Student: The target is a bacterial polysaccharide biosynthesis protein CapD-like domain-containing protein, possibly just one domain of it: MLNNRNILITGGTGSFGKKFTEFILKKYSPERIIIFSRDEYKQSEMAKVFSPSEYPVRYFLGDIRDKDRLYRAFEGIDYVVHAAALKQVPALEYNL

The starting binder is a nanobody: EVQLVESGGGLVQAGGSLRLSCVASGIDIENIWMAWYRQPPGNERDWVATIGKDVINYADSVKGRFTVSRDNAKNTLYLQMNSLEPEDTATYYCWDHFNRIWGQGTLVTVSS

The two are predicted to dock like this:
Amino acid sequence: MLNNRNILITGGTGSFGKKFTEFILKKYSPERIIIFSRDEYKQSEMAKVFSPSEYPVRYFLGDIRDKDRLYRAFEGIDYVVHAAALKQVPALEYNL
Amino acid sequence: EVQLVESGGGLVQAGGSLRLSCVASGIDIENIWMAWYRQPPGNERDWVATIGKDVINYADSVKGRFTVSRDNAKNTLYLQMNSLEPEDTATYYCWDHFNRIWGQGTLVTVSS
Repeated sequence: MLNNRNILITGGTGSFGKKFTEFILKKYSPERIIIFSRDEYKQSEMAKVFSPSEYPVRYFLGDIRDKDRLYRAFEGIDYVVHAAALKQVPALEYNL
Repeated sequence: EVQLVESGGGLVQAGGSLRLSCVASGIDIENIWMAWYRQPPGNERDWVATIGKDVINYADSVKGRFTVSRDNAKNTLYLQMNSLEPEDTATYYCWDHFNRIWGQGTLVTVSS
């Protein structure tokens, strides 16, 4: 159940991340989906489709190797999705 | 500044209907992610329904009885509540997710 939940998607600007974002938005009412990725251009392109003013999607520019940046992104997150690791079934992980 | 004002609450008997309105000013509500929440007396605020650009979702407890909609010309969000139950008694709030603005709330009381 992802209604009213905060979700962070690592690698979220890739094809799987975009499709999973669309799936969540169509099937649930999340509090927030944070797209955590390092590619500013890909984030700007995704934001044209999933605008922060029209969807509860937020874009957090960062690298998963930057632990301080990742720690701040995890604040208040209920689920973490590692989009690059899955082809068919996304992995859901709780973050305190 | 952005402001949300709810109205239409009142006392209604179980099985009855009410239509709540949320009039927005200072922002165009077309396509923005908005929601209805409710706070029963002495309890936490619960999510009721969400409307976005191409998405409408409901909490399981109200699905099939409540309908969210908006009239862009009047800049107004609606919650049509049918088949009301005493458990629906709460203060109902309109939520603008992007601006993080709540309305003042409108009280709905459902008597048995």

How does it sit on the target?

Tutor: It has no reliable placement, so we cannot yet assign contacts. Everything we say about structures and binding comes from computational predictions, not measurements. Numbering runs sequentially along each chain, without an antibody scheme, and each design is compared with its parent, the best design so far.

Student: What does N31D/K53R/V55R do, in the binder's CDR1 and CDR2 loops?

Tutor: Predicted binding is reduced. It adds an acid and two arginines, but neither version has a settled pose, so contacts cannot explain the decline.

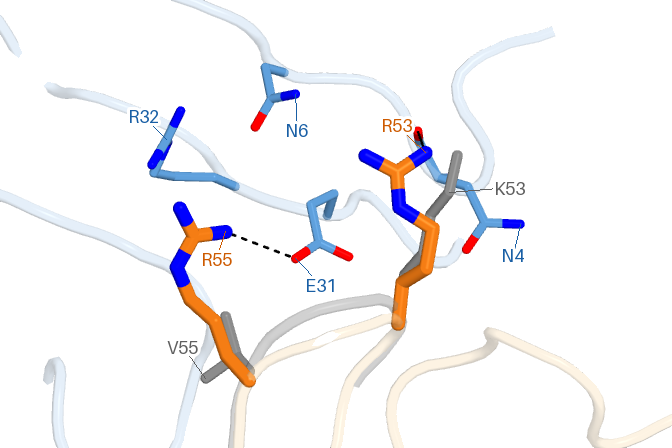
V55R and K53R near target N4, N6, E31 and R32, with the parent overlaid on the new pose; old side chains are gray, new ones orange and target residues blue. Throughout, dashed lines are the polar contacts of just the one model drawn; a bond that most other predictions lack is treated as absent in the text.

Student: And F98V, in CDR3?

Tutor: This is expected to be a weaker binder. An aromatic ring gives way to a small branched side chain. The lost surface may matter, though the placement remains uncertain.

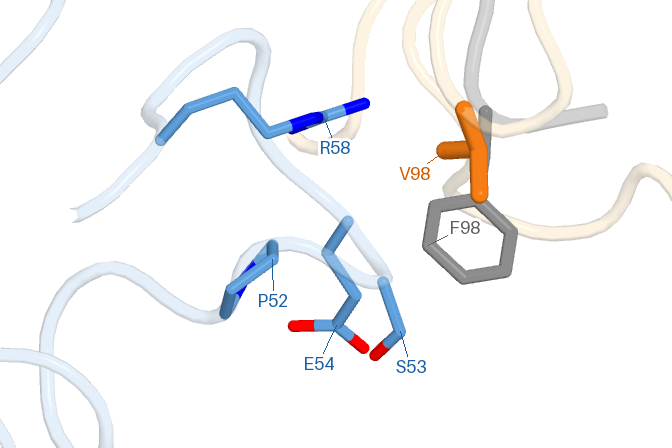
F98V near target P52, S53, E54 and R58.

Student: What about N57T, in CDR2?

Tutor: The predicted effect is negative. One small polar residue replaces another, with no dependable interface to show why it hurts.

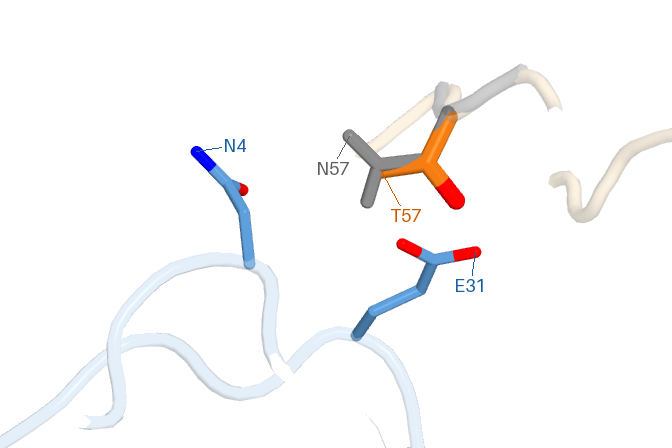
N57T near target N4 and E31, with the parent overlaid on the new pose.

Student: How does T50H/D54M/V55D fare, all in CDR2?

Tutor: It is inferior by the score. The loop's acid moves along one position, and histidine and methionine add bulk, but the binder still finds no definite site.

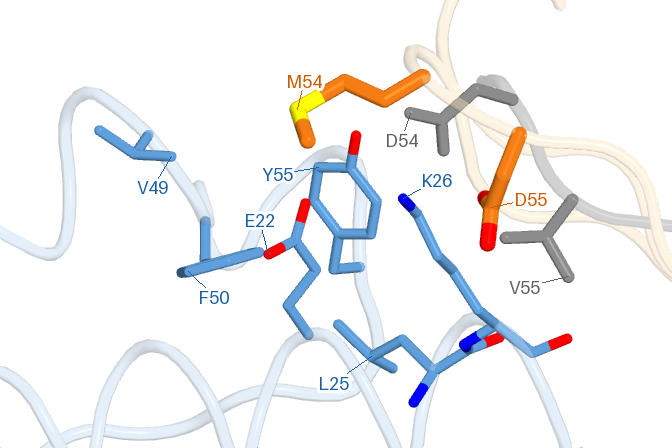
D54M and V55D near target E22, L25, K26 and Y55.

Student: And W33S/K53I/N57T, across CDR1 and CDR2?

Tutor: Predicted binding is reduced, so the starting design remains the parent. A large ring and a positive charge disappear, but without a trustworthy pose we cannot trace the cause.

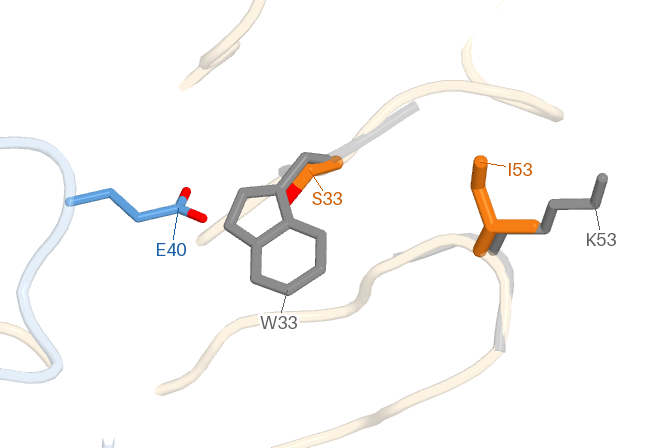
W33S and K53I near target E40, with the parent overlaid on the new pose.

Student: What happens with D28T/I32R/N57V, in the same two loops?

Tutor: Predicted binding is greatly improved, and this becomes the parent. The binder now has a defined pose. Its V57 rests against target K27 and Y28, its R32 only grazes target S53 and E54, and its T28 makes no consistent contact. Valine plausibly suits the lysine's hydrocarbon stem and the tyrosine's ring, although the three mutations share the credit.

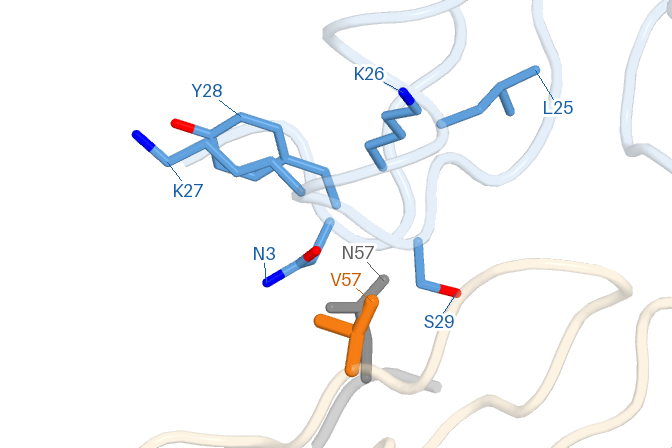
N57V near target K26, K27, Y28 and S29.

Student: What about R32K/T50D/F98H, one in each CDR?

Tutor: The predicted effect is strongly negative, and the pose becomes uncertain. In the parent, T50 hydrogen-bonds to target S29, while F98 lies against target P52 and S53. A charge at the first site or a smaller, more polar ring at the second could disrupt that fit, but neither is isolated here.

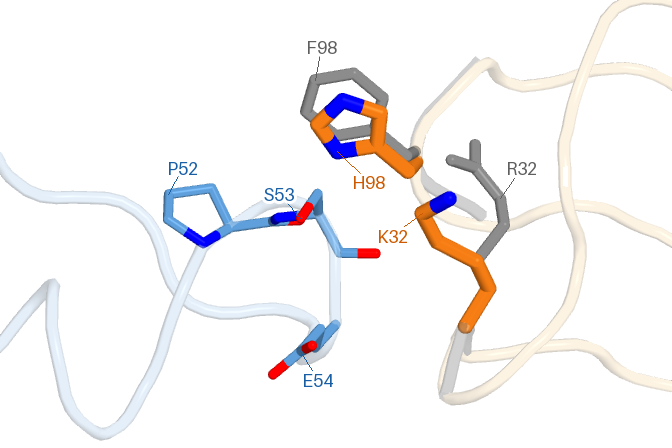
F98H and R32K overlaid on the parent's pose, near target P52, S53 and E54.

Student: And D54K/V55Y/I56T, along CDR2?

Tutor: It is expected to be a stronger binder, and all three mutations carry forward. Where valine met only target K26, the binder's Y55 contacts target L25, K26 and Y55 and hydrogen-bonds to target E22. That wider reach may explain the gain. Binder K54 gives up the aspartate's hydrogen bond to target Y55 and merely brushes that residue and E22, while binder position 56 still has no lasting contact. Elsewhere, binder K53 and F98 gain contact with target E54, and H97 with target E31, though F98 leaves target P52.

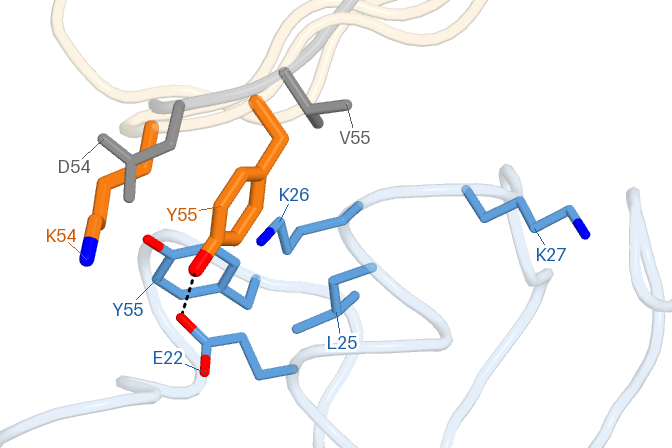
V55Y and D54K near target E22, L25, K26 and Y55.

Student: How does K54T/Y55I/V57N fare, in that same loop?

Tutor: It is far inferior by the score. Binder I55 still meets target L25 and K26 but loses the tyrosine's contacts with target E22 and Y55. Binder N57 trades valine's packing for hydrogen bonds to the backbone of target K27 and Y28, and binder T50 and K53 also lose packing. New hydrogen bonds need not repay such losses, since polar groups must shed water to form them.

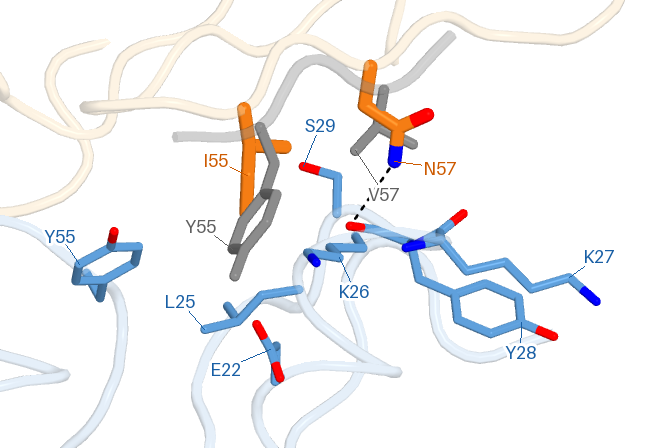
V57N and Y55I near target E22, L25, K26, K27, Y28 and Y55.

Student: What about R32L/Y55R/V57L, in CDR1 and CDR2?

Tutor: Predicted binding is sharply reduced, and the pose shifts. Binder L57 reaches target K27, Y28 and S29, and L32 stays marginal, but R55 keeps only target K26 of the tyrosine's partners. Binder K53 and F98 lose contacts too. A flexible, charged arginine may be a poor substitute for the ring.

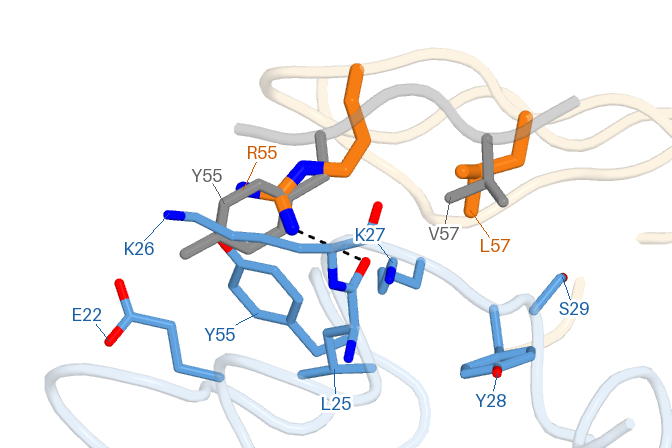
V57L and Y55R near target L25, K26, K27, Y28 and S29.

Student: And F98W alone, in CDR3?

Tutor: This design is superior by the score and becomes the parent. Phenylalanine lay against target S53, E54 and Y55, whereas tryptophan covers target P52, S53 and R58. Its broader ring probably suits proline's ring and arginine's flat charged end. The gain comes even though binder H97 loses contact with target E31.

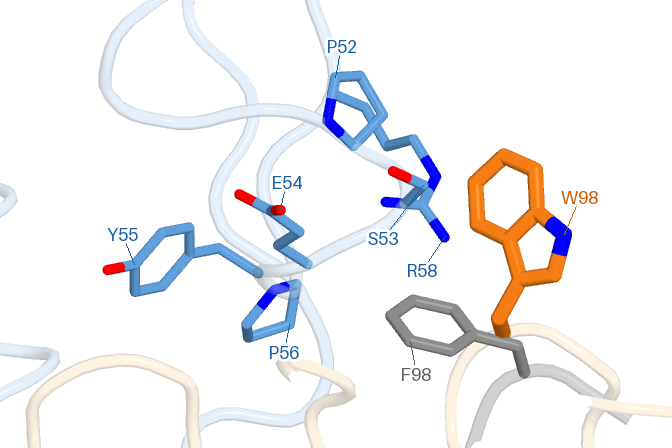
F98W near target P52, S53, E54, Y55 and R58.

Student: What does Y55F do, in the binder's CDR2?

Tutor: Predicted binding is essentially unchanged, and the parent keeps tyrosine. Phenylalanine loses the hydrogen bond to target E22 but retains the packing against target E22, L25, K26 and Y55. This suggests that the ring matters more than the hydroxyl.

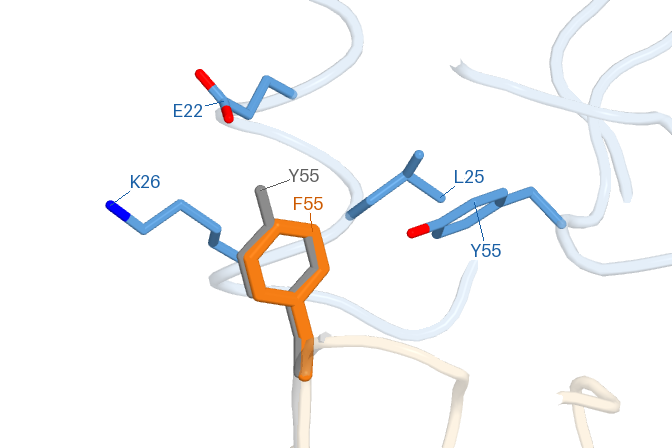
Y55F near target E22, L25, K26 and Y55.

Student: And Y55N at the same position?

Tutor: That is expected to be a much weaker binder, with no reliable pose. Asparagine can form hydrogen bonds but cannot supply the ring's broad surface, which again points to packing as this position's main job.

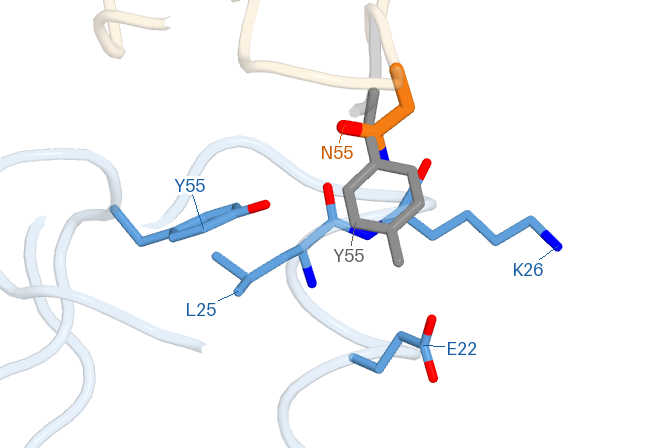
Y55N overlaid on the parent's pose, near target E22, L25, K26 and Y55.

Student: How about T50R/V57A/H97N, in CDR2 and CDR3?

Tutor: The predicted effect is negative. Binder R50 swaps the hydrogen bond with target S29 for bonds to the backbone of target L25 and Y28, and N97 keeps histidine's contact with target P56. However, A57 only skims the patch that valine covered, and binder Y55 loses its packing against target L25 and Y55. Looser packing may outweigh the new bonds.

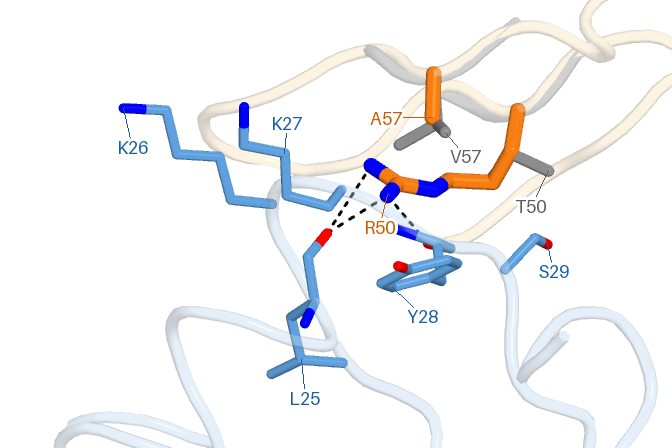
T50R and V57A near target L25, K26, K27, Y28 and S29.

Student: What happens with Y55P/V57P/R100T, also in CDR2 and CDR3?

Tutor: Predicted binding is greatly reduced, and the placement becomes unclear. The design removes the binder's Y55 ring, its V57 and the arginine that forms a salt bridge with target E31. Two prolines may also distort the backbone, but we cannot separate these costs.

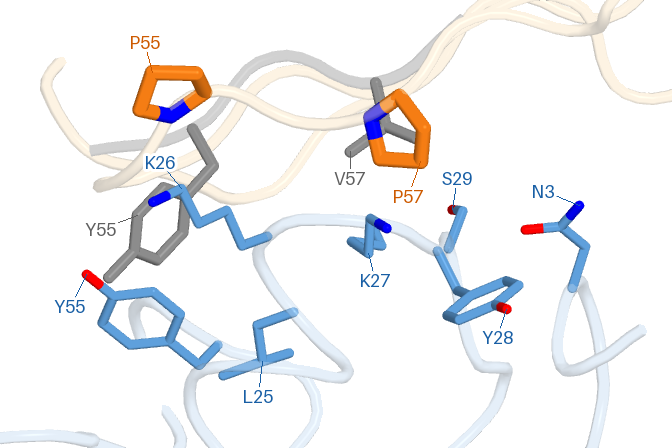
Y55P and V57P overlaid on the parent's pose, near target L25, K26, K27, Y28 and Y55.

Student: And T50H/Y55D/W98M, in those loops again?

Tutor: It is far inferior by the score and has no settled pose. Two aromatic contacts go at once, along with the threonine that bonds to target S29. Aspartate could also be repelled by target E22.

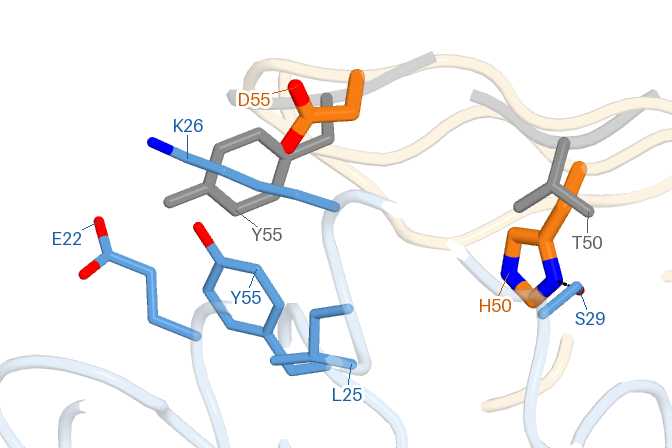
Y55D and T50H near target E22, L25, K26, S29 and Y55.

Student: What about R32L/Y55E/V57E, in CDR1 and CDR2?

Tutor: The predicted effect is strongly negative, with no dependable pose. Glutamates might seem natural partners for target K26 and K27, but the parent meets those lysines through packing by Y55 and V57. Charges probably replace that poorly, particularly with target E22 nearby.

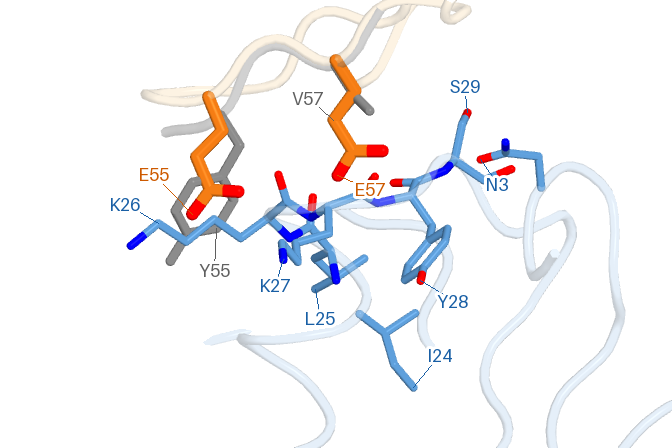
Y55E and V57E overlaid on the parent's pose, near target L25, K26, K27 and Y28.

Student: And T50I alone, in CDR2?

Tutor: It is expected to be a much weaker binder, and the defined pose is lost. Threonine both touches target S29 and hydrogen-bonds to it. Isoleucine is larger and lacks the hydroxyl, so crowding, the missing bond or both could be responsible.

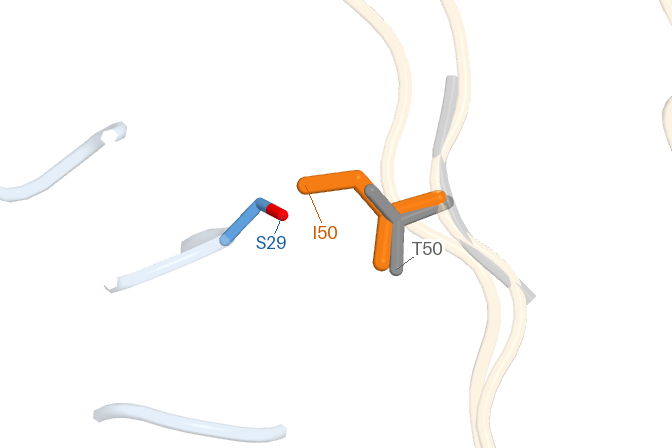
T50I overlaid on the parent's pose, near target S29.

Student: Which design is best overall?

Tutor: The one carrying D28T/I32R/D54K/V55Y/I56T/N57V/F98W. Its predicted binding is greatly improved over the start, and its interface is modelled with confidence. Its sequence is: EVQLVESGGGLVQAGGSLRLSCVASGITIENRWMAWYRQPPGNERDWVATIGKKYTVYADSVKGRFTVSRDNAKNTLYLQMNSLEPEDTATYYCWDHWNRIWGQGTLVTVSS

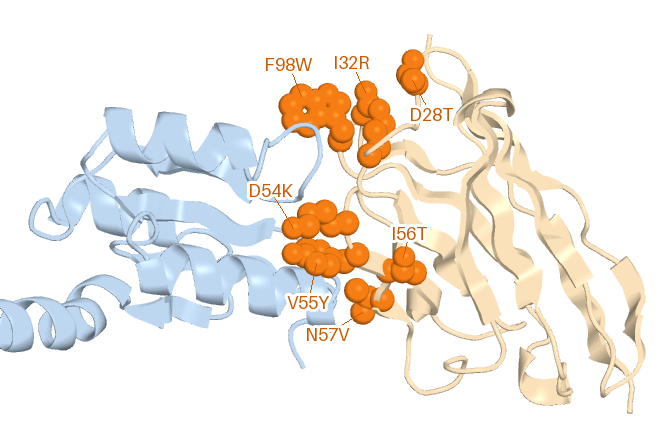
The final complex, with the target pale blue, the binder pale orange and side chains that differ from the start as orange spheres.

Student: So what does this target want from a binder?

Tutor: The predictions favor two aromatic anchors. Binder position 55 wants tyrosine or phenylalanine, lying against the target's helical E22, L25 and K26 and its loop residue Y55. Position 98 favors tryptophan against target P52, S53 and R58. Small, polar threonine is favored at 50, bonded to target S29. Valine at 57 appears to suit target K27 and Y28, although that evidence comes from combined mutations.

Around these, binder K53, K54 and R100 form salt bridges in the final model with target E54, E22 and E31, respectively. Binder W33 meets target L25, Y55 and P56, H97 also meets P56, and N31 touches target E54. From the framework, Y37 hydrogen-bonds to target N4, and W47 rests against target N3 and S29. None of these supporting positions is tested alone.

The predictions argue against giving up either aromatic ring, enlarging T50, or trading the packing at 55 and 57 for charges, prolines or small polar side chains, even when new hydrogen bonds form.